Side-chain requirements of a minibinder for a myxococcal MPN domain protein

The binder covers a surface made largely of loops, flanked by short stretches of helix, on an MPN domain-containing protein from Myxococcia. Aromatic rings, prolines and leucines lie there among several acidic side chains. The complexes described here are predicted structures, and the effect of each mutation on binding is computed from them rather than measured.

The target has the sequence: MRPPPAPEAKPGPGVNGRIEVNRALPPVVVPARVWNELRGHALETRPEECCGLLLGAEMGRFELAERCRNEMTRLNREDPATYPRSGGEGFHMNEVDYVRIQEQAKSQGLQVAGVYHSHVGAGAYFSELDQAFALQPLFPFPDADHVVISVVEPGVRDLAVFRRVPGTRDFEGRALAPGTP

The starting minibinder, 93 residues long, is: MPPYGFGAGVPLPDEAIRVLAANHLRSIARRAAAGEGIDPPEAYREQVEDVLRANPLATRRQRRILRALVEEYARTGDAERTLALLDRLMRER

The predicted pose of the binder on its target:
Amino acid sequence: MRPPPAPEAKPGPGVNGRIEVNRALPPVVVPARVWNELRGHALETRPEECCGLLLGAEMGRFELAERCRNEMTRLNREDPATYPRSGGEGFHMNEVDYVRIQEQAKSQGLQVAGVYHSHVGAGAYFSELDQAFALQPLFPFPDADHVVISVVEPGVRDLAVFRRVPGTRDFEGRALAPGTP
Amino acid sequence: MPPYGFGAGVPLPDEAIRVLAANHLRSIARRAAAGEGIDPPEAYREQVEDVLRANPLATRRQRRILRALVEEYARTGDAERTLALLDRLMRER
Repeated sequence: MRPPPAPEAKPGPGVNGRIEVNRALPPVVVPARVWNELRGHALETRPEECCGLLLGAEMGRFELAERCRNEMTRLNREDPATYPRSGGEGFHMNEVDYVRIQEQAKSQGLQVAGVYHSHVGAGAYFSELDQAFALQPLFPFPDADHVVISVVEPGVRDLAVFRRVPGTRDFEGRALAPGTP
Repeated sequence: MPPYGFGAGVPLPDEAIRVLAANHLRSIARRAAAGEGIDPPEAYREQVEDVLRANPLATRRQRRILRALVEEYARTGDAERTLALLDRLMRER
């Protein structure tokens, strides 16, 4: 049995519902190359969800994007009792990929600042399942922000970033935006 | 749902253990320094045991390392000291 979680500020959308972008907050700006890579990865991977890591010199900055394989379709096929969702409905980031990427980032003076995935046929919100993923025991990147890419015909509709509110199990969403040059 | 960081049916490299353990210990240290609260040793123990339960292909060495970290953190309450132990254990193999 797990110990009870630390007292939360309040049960809110993060417990029973999705967290939406707060348009009153400034967007998080990324270089155009990162913006284009995220959108391209999501489009190339549909109808499955894509996933990967965002690297930066410090937390809160996304300077490079690195793709990871989504293992969910394979896991669903091999063990549907444990993994009832396919890659079209969820993601499982290949661990060899994220270990490799973290090692490469370290050699470049970068760290893993974010984890991204796409929603196929849905908006860029942070669902209850996305929150459970981010809060799971020994999640490899406990300080990382979470980026969601919405892919809805005819293409990428929206990108958002969700940041853990310090000292809570809650998240706050902001828009992601491309840099000018 | 199995914890992330240990794939079912796939042996993990020792460096995946380093990623899991080091990133969590650094997060605990950062949160303590920032006054944001920290995971108590009992919570850390449960998280480690959940991961080990979900990943039957973890090697004897990997299990020993993770459990040694649990015991050190339980003894000291000190994430930075526990991170130093991790660094030593990883070098020994």

The binder's N-terminal loop lies near target Tyr83, His92 and Glu95. Its first helix runs past target Gln102 toward Pro142 and Asp143, and its second meets target Pro137 and Leu138. Each variant is compared with the parent, the best design up to that point.

Tyr4→Lys + Gly5→Pro is predicted to be advantageous and becomes the parent. Binder Tyr4 had rested against target His92, Met93, Phe133, Gln136 and Phe139, whereas lysine only grazes the surface. Pro5 trades glycine's backbone hydrogen bond to target Tyr98 for packing on Pro137, and binder Pro3 and Phe6 gain contacts, the latter with Tyr98. The loop appears to settle differently, though neither mutation can be credited alone.

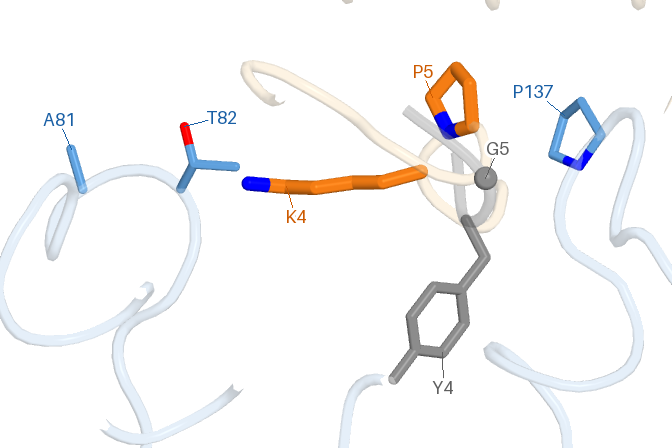
Tyr4→Lys + Gly5→Pro near target Ala81, Thr82 and Pro137, with the old binder laid onto the new pose, old side chains gray, new ones orange and target residues blue. In every panel, a dashed line is a polar contact in that particular model; the discussion ignores those that don't recur across predictions.

Predicted affinity falls with Pro13→Val + Arg26→Thr. In the binder's loop, Pro13 had leaned on target Glu95, while Arg26 in the first helix had brushed Gln102. Neither replacement holds a steady contact, and either loss could contribute.

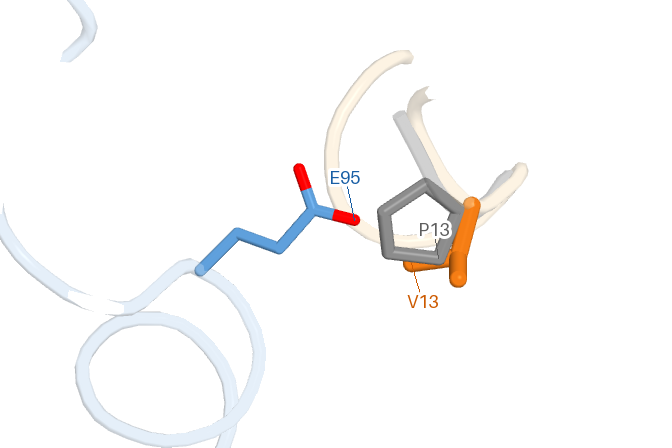
Pro13→Val beside target Glu95.

Ser27→Arg, in the first helix, is predicted to be severely damaging. Serine packs on target Pro142 and hydrogen-bonds to Asp143. Arginine keeps the packing and forms a salt bridge with Asp143, but brings its charge close to target Arg164, and the binder's loop loses contacts with Leu135 and Pro137. The long, positive side chain probably fits poorly here despite the acid next to it.

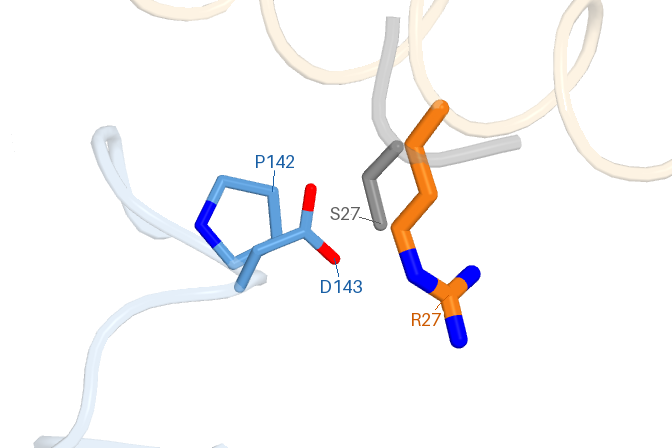
Ser27→Arg with target Pro142 and Asp143.

The pair Ala16→Arg + Arg18→Lys is computed to be highly unfavorable. Arg16 adds a salt bridge to target Glu95, which alanine had simply packed against, while Lys18 fails to keep arginine's salt bridge to target Glu103. The binder's loop again lets go of Leu135 and Pro137. Crowding at position 16 and the lost charge pair are both plausible causes.

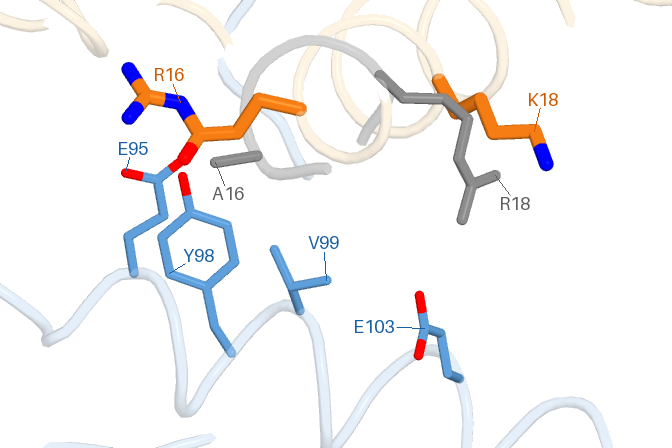
Ala16→Arg + Arg18→Lys near target Glu95, Tyr98, Val99 and Glu103.

With His24→Phe, predicted affinity falls. Both rings pack on target Leu138 from the first helix, but the binder adopts a different pose. Phenylalanine lacks histidine's polar nitrogens, although the local contacts do not explain the result.

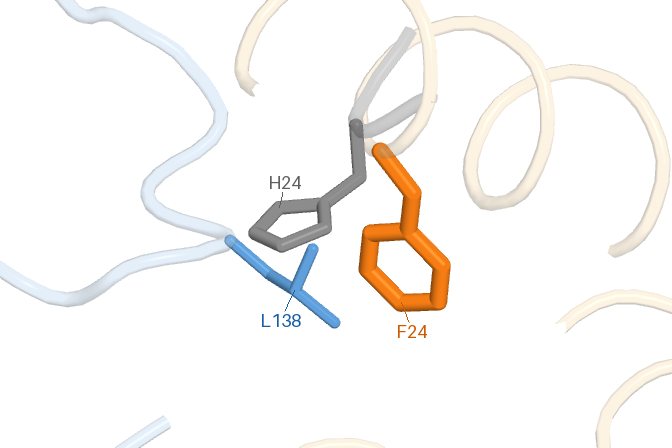
His24→Phe at target Leu138, with the old binder laid onto the new pose.

Phe6→Val is predicted to be damaging. From the binder's loop, phenylalanine lies against target Tyr98, Gln136, Phe139 and Pro140, and its backbone hydrogen-bonds to Gln136 and Pro137. Valine retains no steady contact, and binder Pro3, Val10 and Pro13 lose packing too. This suggests that the large ring anchors the loop in a site that a short, branched side chain cannot fill.

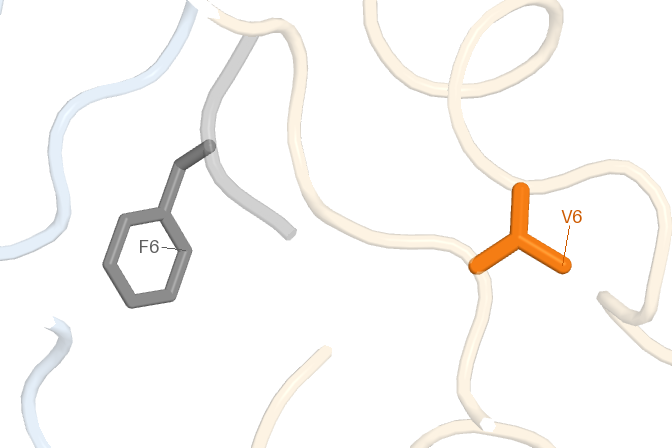
Phe6→Val, with the old binder laid onto the new pose and no target residue close enough to be drawn.

Combining Leu12→Asn + Ser27→Asn is computed to be very unfavorable. In the parent, Leu12 rests on target Glu95 and Ser27 engages Pro142 and Asp143. The variant cannot be placed reliably on the target, so its contacts are unknown. A preference for a small residue at 27 would fit both this and the arginine result, but the lost leucine may also matter.

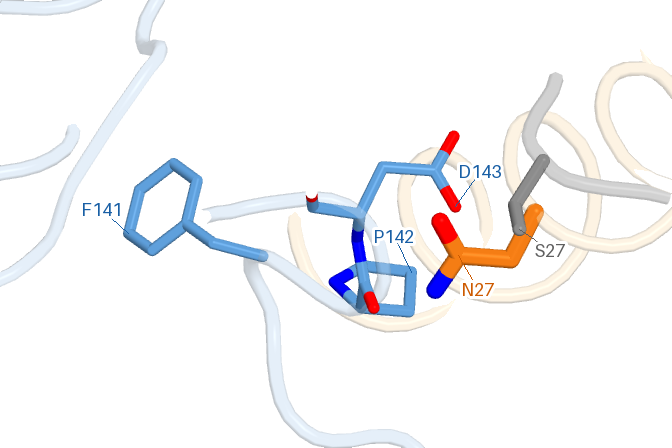
Ser27→Asn near target Phe141, Pro142 and Asp143, with the variant laid onto the parent's pose.

Pro13→Ser raises predicted affinity and is carried forward. Where proline only packed on target Glu95, serine hydrogen-bonds to it through both backbone and side chain. Proline has neither a backbone NH nor a hydroxyl to offer a carboxylate. The new bonds apparently outweigh the packing that binder Val10 loses on Leu75, and Leu12 on Glu95.

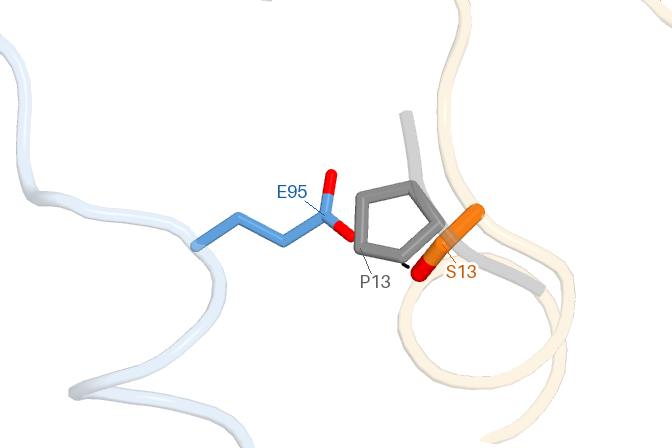
Pro13→Ser beside target Glu95.

For Ser13→Ala, predicted affinity falls sharply. Both hydrogen bonds to target Glu95 disappear, leaving a faint contact, and binder Glu15 comes off Val99. Alanine still has a backbone NH, so the hydroxyl seems to be what secures the arrangement, in keeping with the lack of steady contact by valine here.

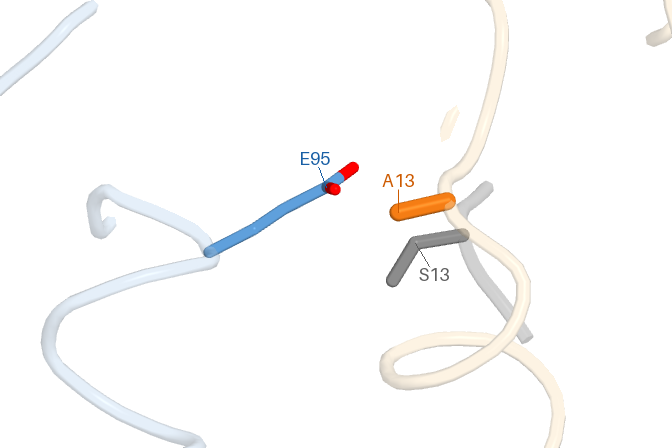
Ser13→Ala beside target Glu95.

Arg30→Asn is computed to be unfavorable. Arginine reaches from the first helix to form a salt bridge with target Asp143, whereas the shorter, neutral asparagine makes no lasting contact. Binder Ser27 also loses its packing on Pro142. A positive charge thus seems to serve Asp143 better from position 30 than from 27.

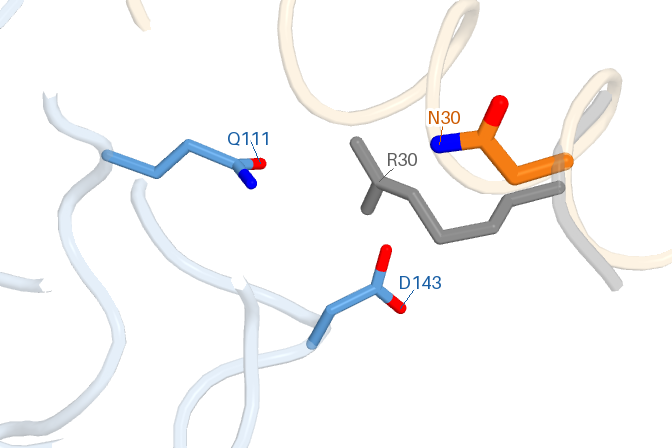
Arg30→Asn with target Gln111 and Asp143.

In the second helix, Ala54→Pro is predicted to be strongly damaging. Alanine's contact with target Leu138 vanishes, as does that of binder Glu15 with Val99. Proline cannot donate a helical hydrogen bond and may distort this part of the binder.

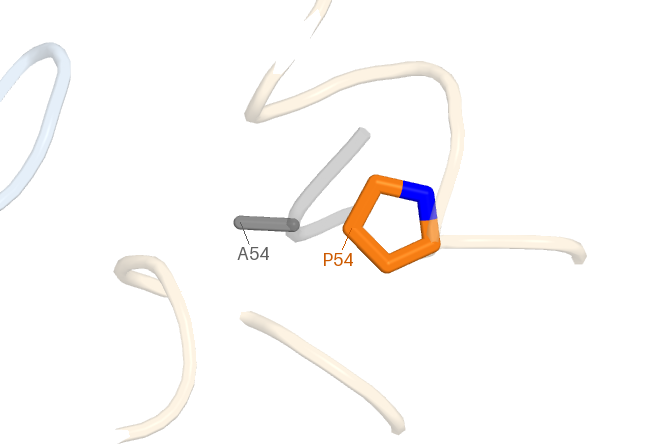
Ala54→Pro, with the old binder laid onto the new pose and no target residue close enough to be drawn.

Leu12→Ile lowers predicted affinity. Leucine is by now only in marginal contact with target Glu95 and Leu138, and isoleucine skims Glu95 alone. So small a change hardly accounts for the outcome, though branching near the backbone might alter the loop's shape.

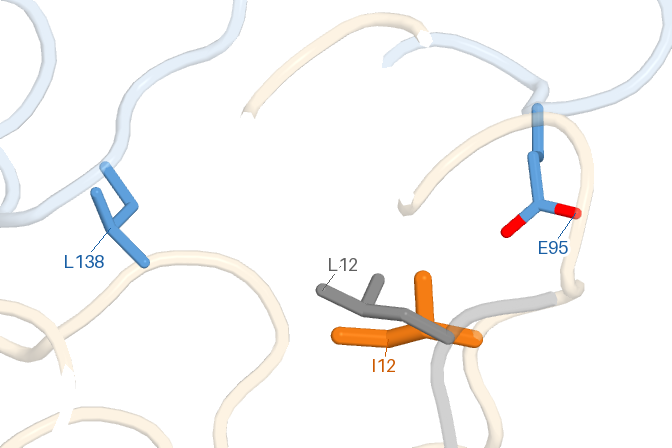
Leu12→Ile near target Glu95 and Leu138.

Val10→Ile + Pro11→Arg is predicted to be tolerated, with no clear change, and the parent is retained. Valine packs on target Tyr83, and the longer isoleucine also reaches Leu75 and His92. Arg11, like the proline before it, scarcely meets Glu95, while binder Glu15 loses Val99. The broader packing brings no net gain in this pairing.

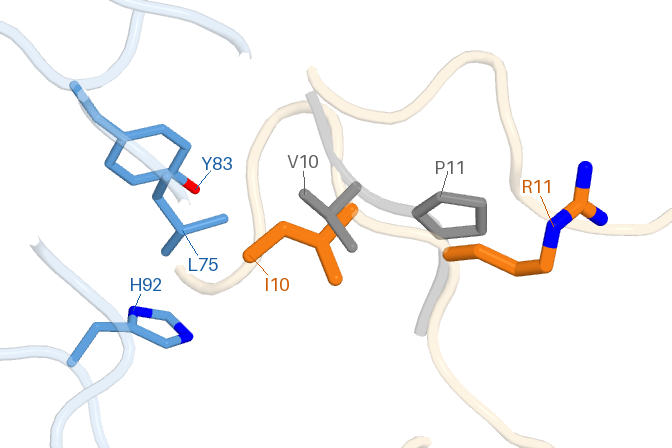
Val10→Ile + Pro11→Arg, with target Leu75, Tyr83 and His92.

Val10→Ile + Pro41→Ala is computed to be favorable and becomes the parent. Ile10 again spans target Leu75, Tyr83 and His92, while position 41, in the second helix, has no steady target contact before or after. Binder Pro2 now packs on Pro84, and both Pro2 and Pro3 make backbone hydrogen bonds to Arg85, although Phe6 loses packing on Gln136. Fuller hydrophobic contact is a plausible benefit, but isoleucine is never tested alone, and Ala41 may act indirectly.

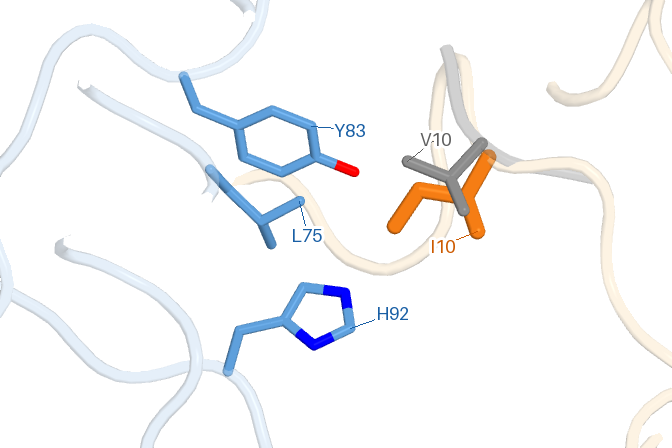
Val10→Ile with target Leu75, Tyr83 and His92.

Predicted affinity falls on introducing Phe6→Tyr. The parent's ring now sits among target His92, Met93, Tyr98, Phe133, Phe139 and Pro140. Tyrosine hydrogen-bonds to the Met93 backbone and picks up Gln136 and Leu138, but gives up packing on Met93 and Tyr98. The binder's N terminus also loses its hold on Pro84 and Arg85. Accommodating the hydroxyl may shift the loop at a cost greater than the new bond repays.

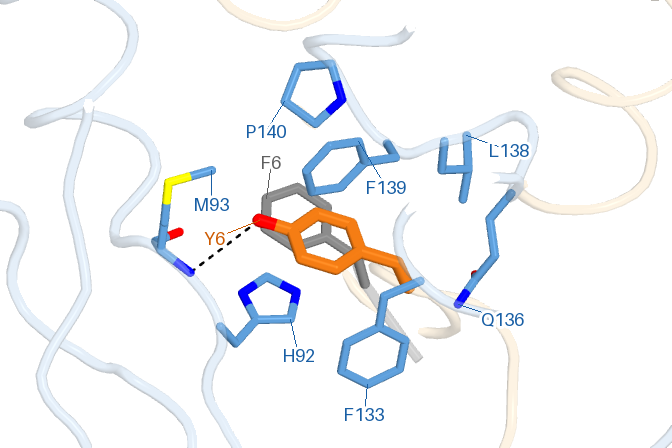
Phe6→Tyr among target His92, Met93, Phe133, Gln136, Leu138, Phe139 and Pro140.

The double mutation Pro5→Val + Ala8→Ile leaves predicted affinity about the same and is not carried forward. Valine packs on target Tyr83 as proline did. Ile8 keeps the backbone hydrogen bond to Tyr83 and adds contacts with Thr82 and Leu138, while binder Pro3 loses its bond to Arg85. These changes may offset one another.

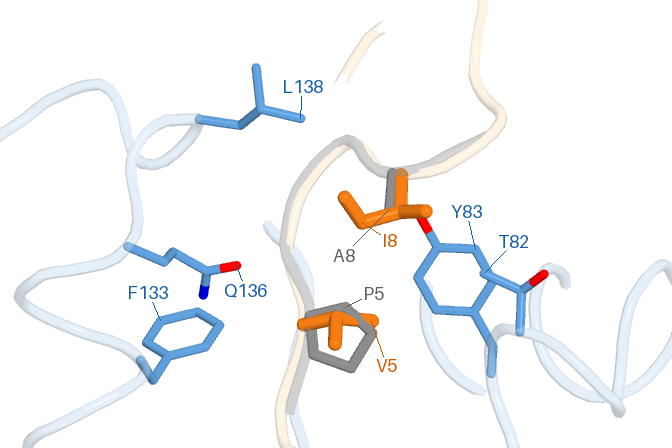
Pro5→Val + Ala8→Ile near target Thr82, Tyr83, Phe133, Gln136 and Leu138.

The best design overall carries Tyr4→Lys + Gly5→Pro + Val10→Ile + Pro13→Ser + Pro41→Ala. It is predicted to bind far better than the starting design, through a confidently modelled interface in which Lys4 now forms a salt bridge with target Asp130.

Its sequence is: MPPKPFGAGIPLSDEAIRVLAANHLRSIARRAAAGEGIDPAEAYREQVEDVLRANPLATRRQRRILRALVEEYARTGDAERTLALLDRLMRER

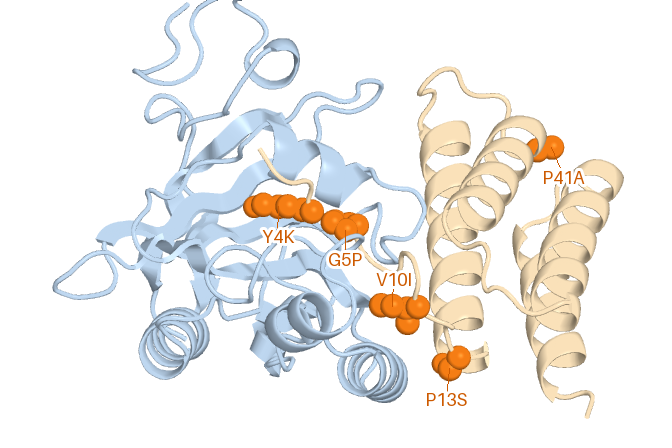
The whole final complex, with the target pale blue, the binder pale orange and side chains that differ from the start shown as orange spheres.

For this target, the predictions favor a binder loop that places phenylalanine at position 6 among target His92, Tyr98, Phe133 and Phe139, and serine at 13 to hydrogen-bond with Glu95. Isoleucine at 10 fits against target Leu75 and Tyr83, though its benefit, like those of Lys4, Pro5 and Ala41, appears only in combination. On the helices, they favor histidine at 24, a small hydrogen-bonding serine at 27 and arginine at 30 for the target stretch from Leu138 to Asp143, with alanine at 54 against Leu138. They disfavor valine or tyrosine at 6, isoleucine at 12, removal of the hydroxyl at 13, phenylalanine at 24, arginine at 27 and proline at 54. An added salt bridge or hydrogen bond is no guarantee of higher predicted affinity, particularly when the binder's loop loses contacts elsewhere.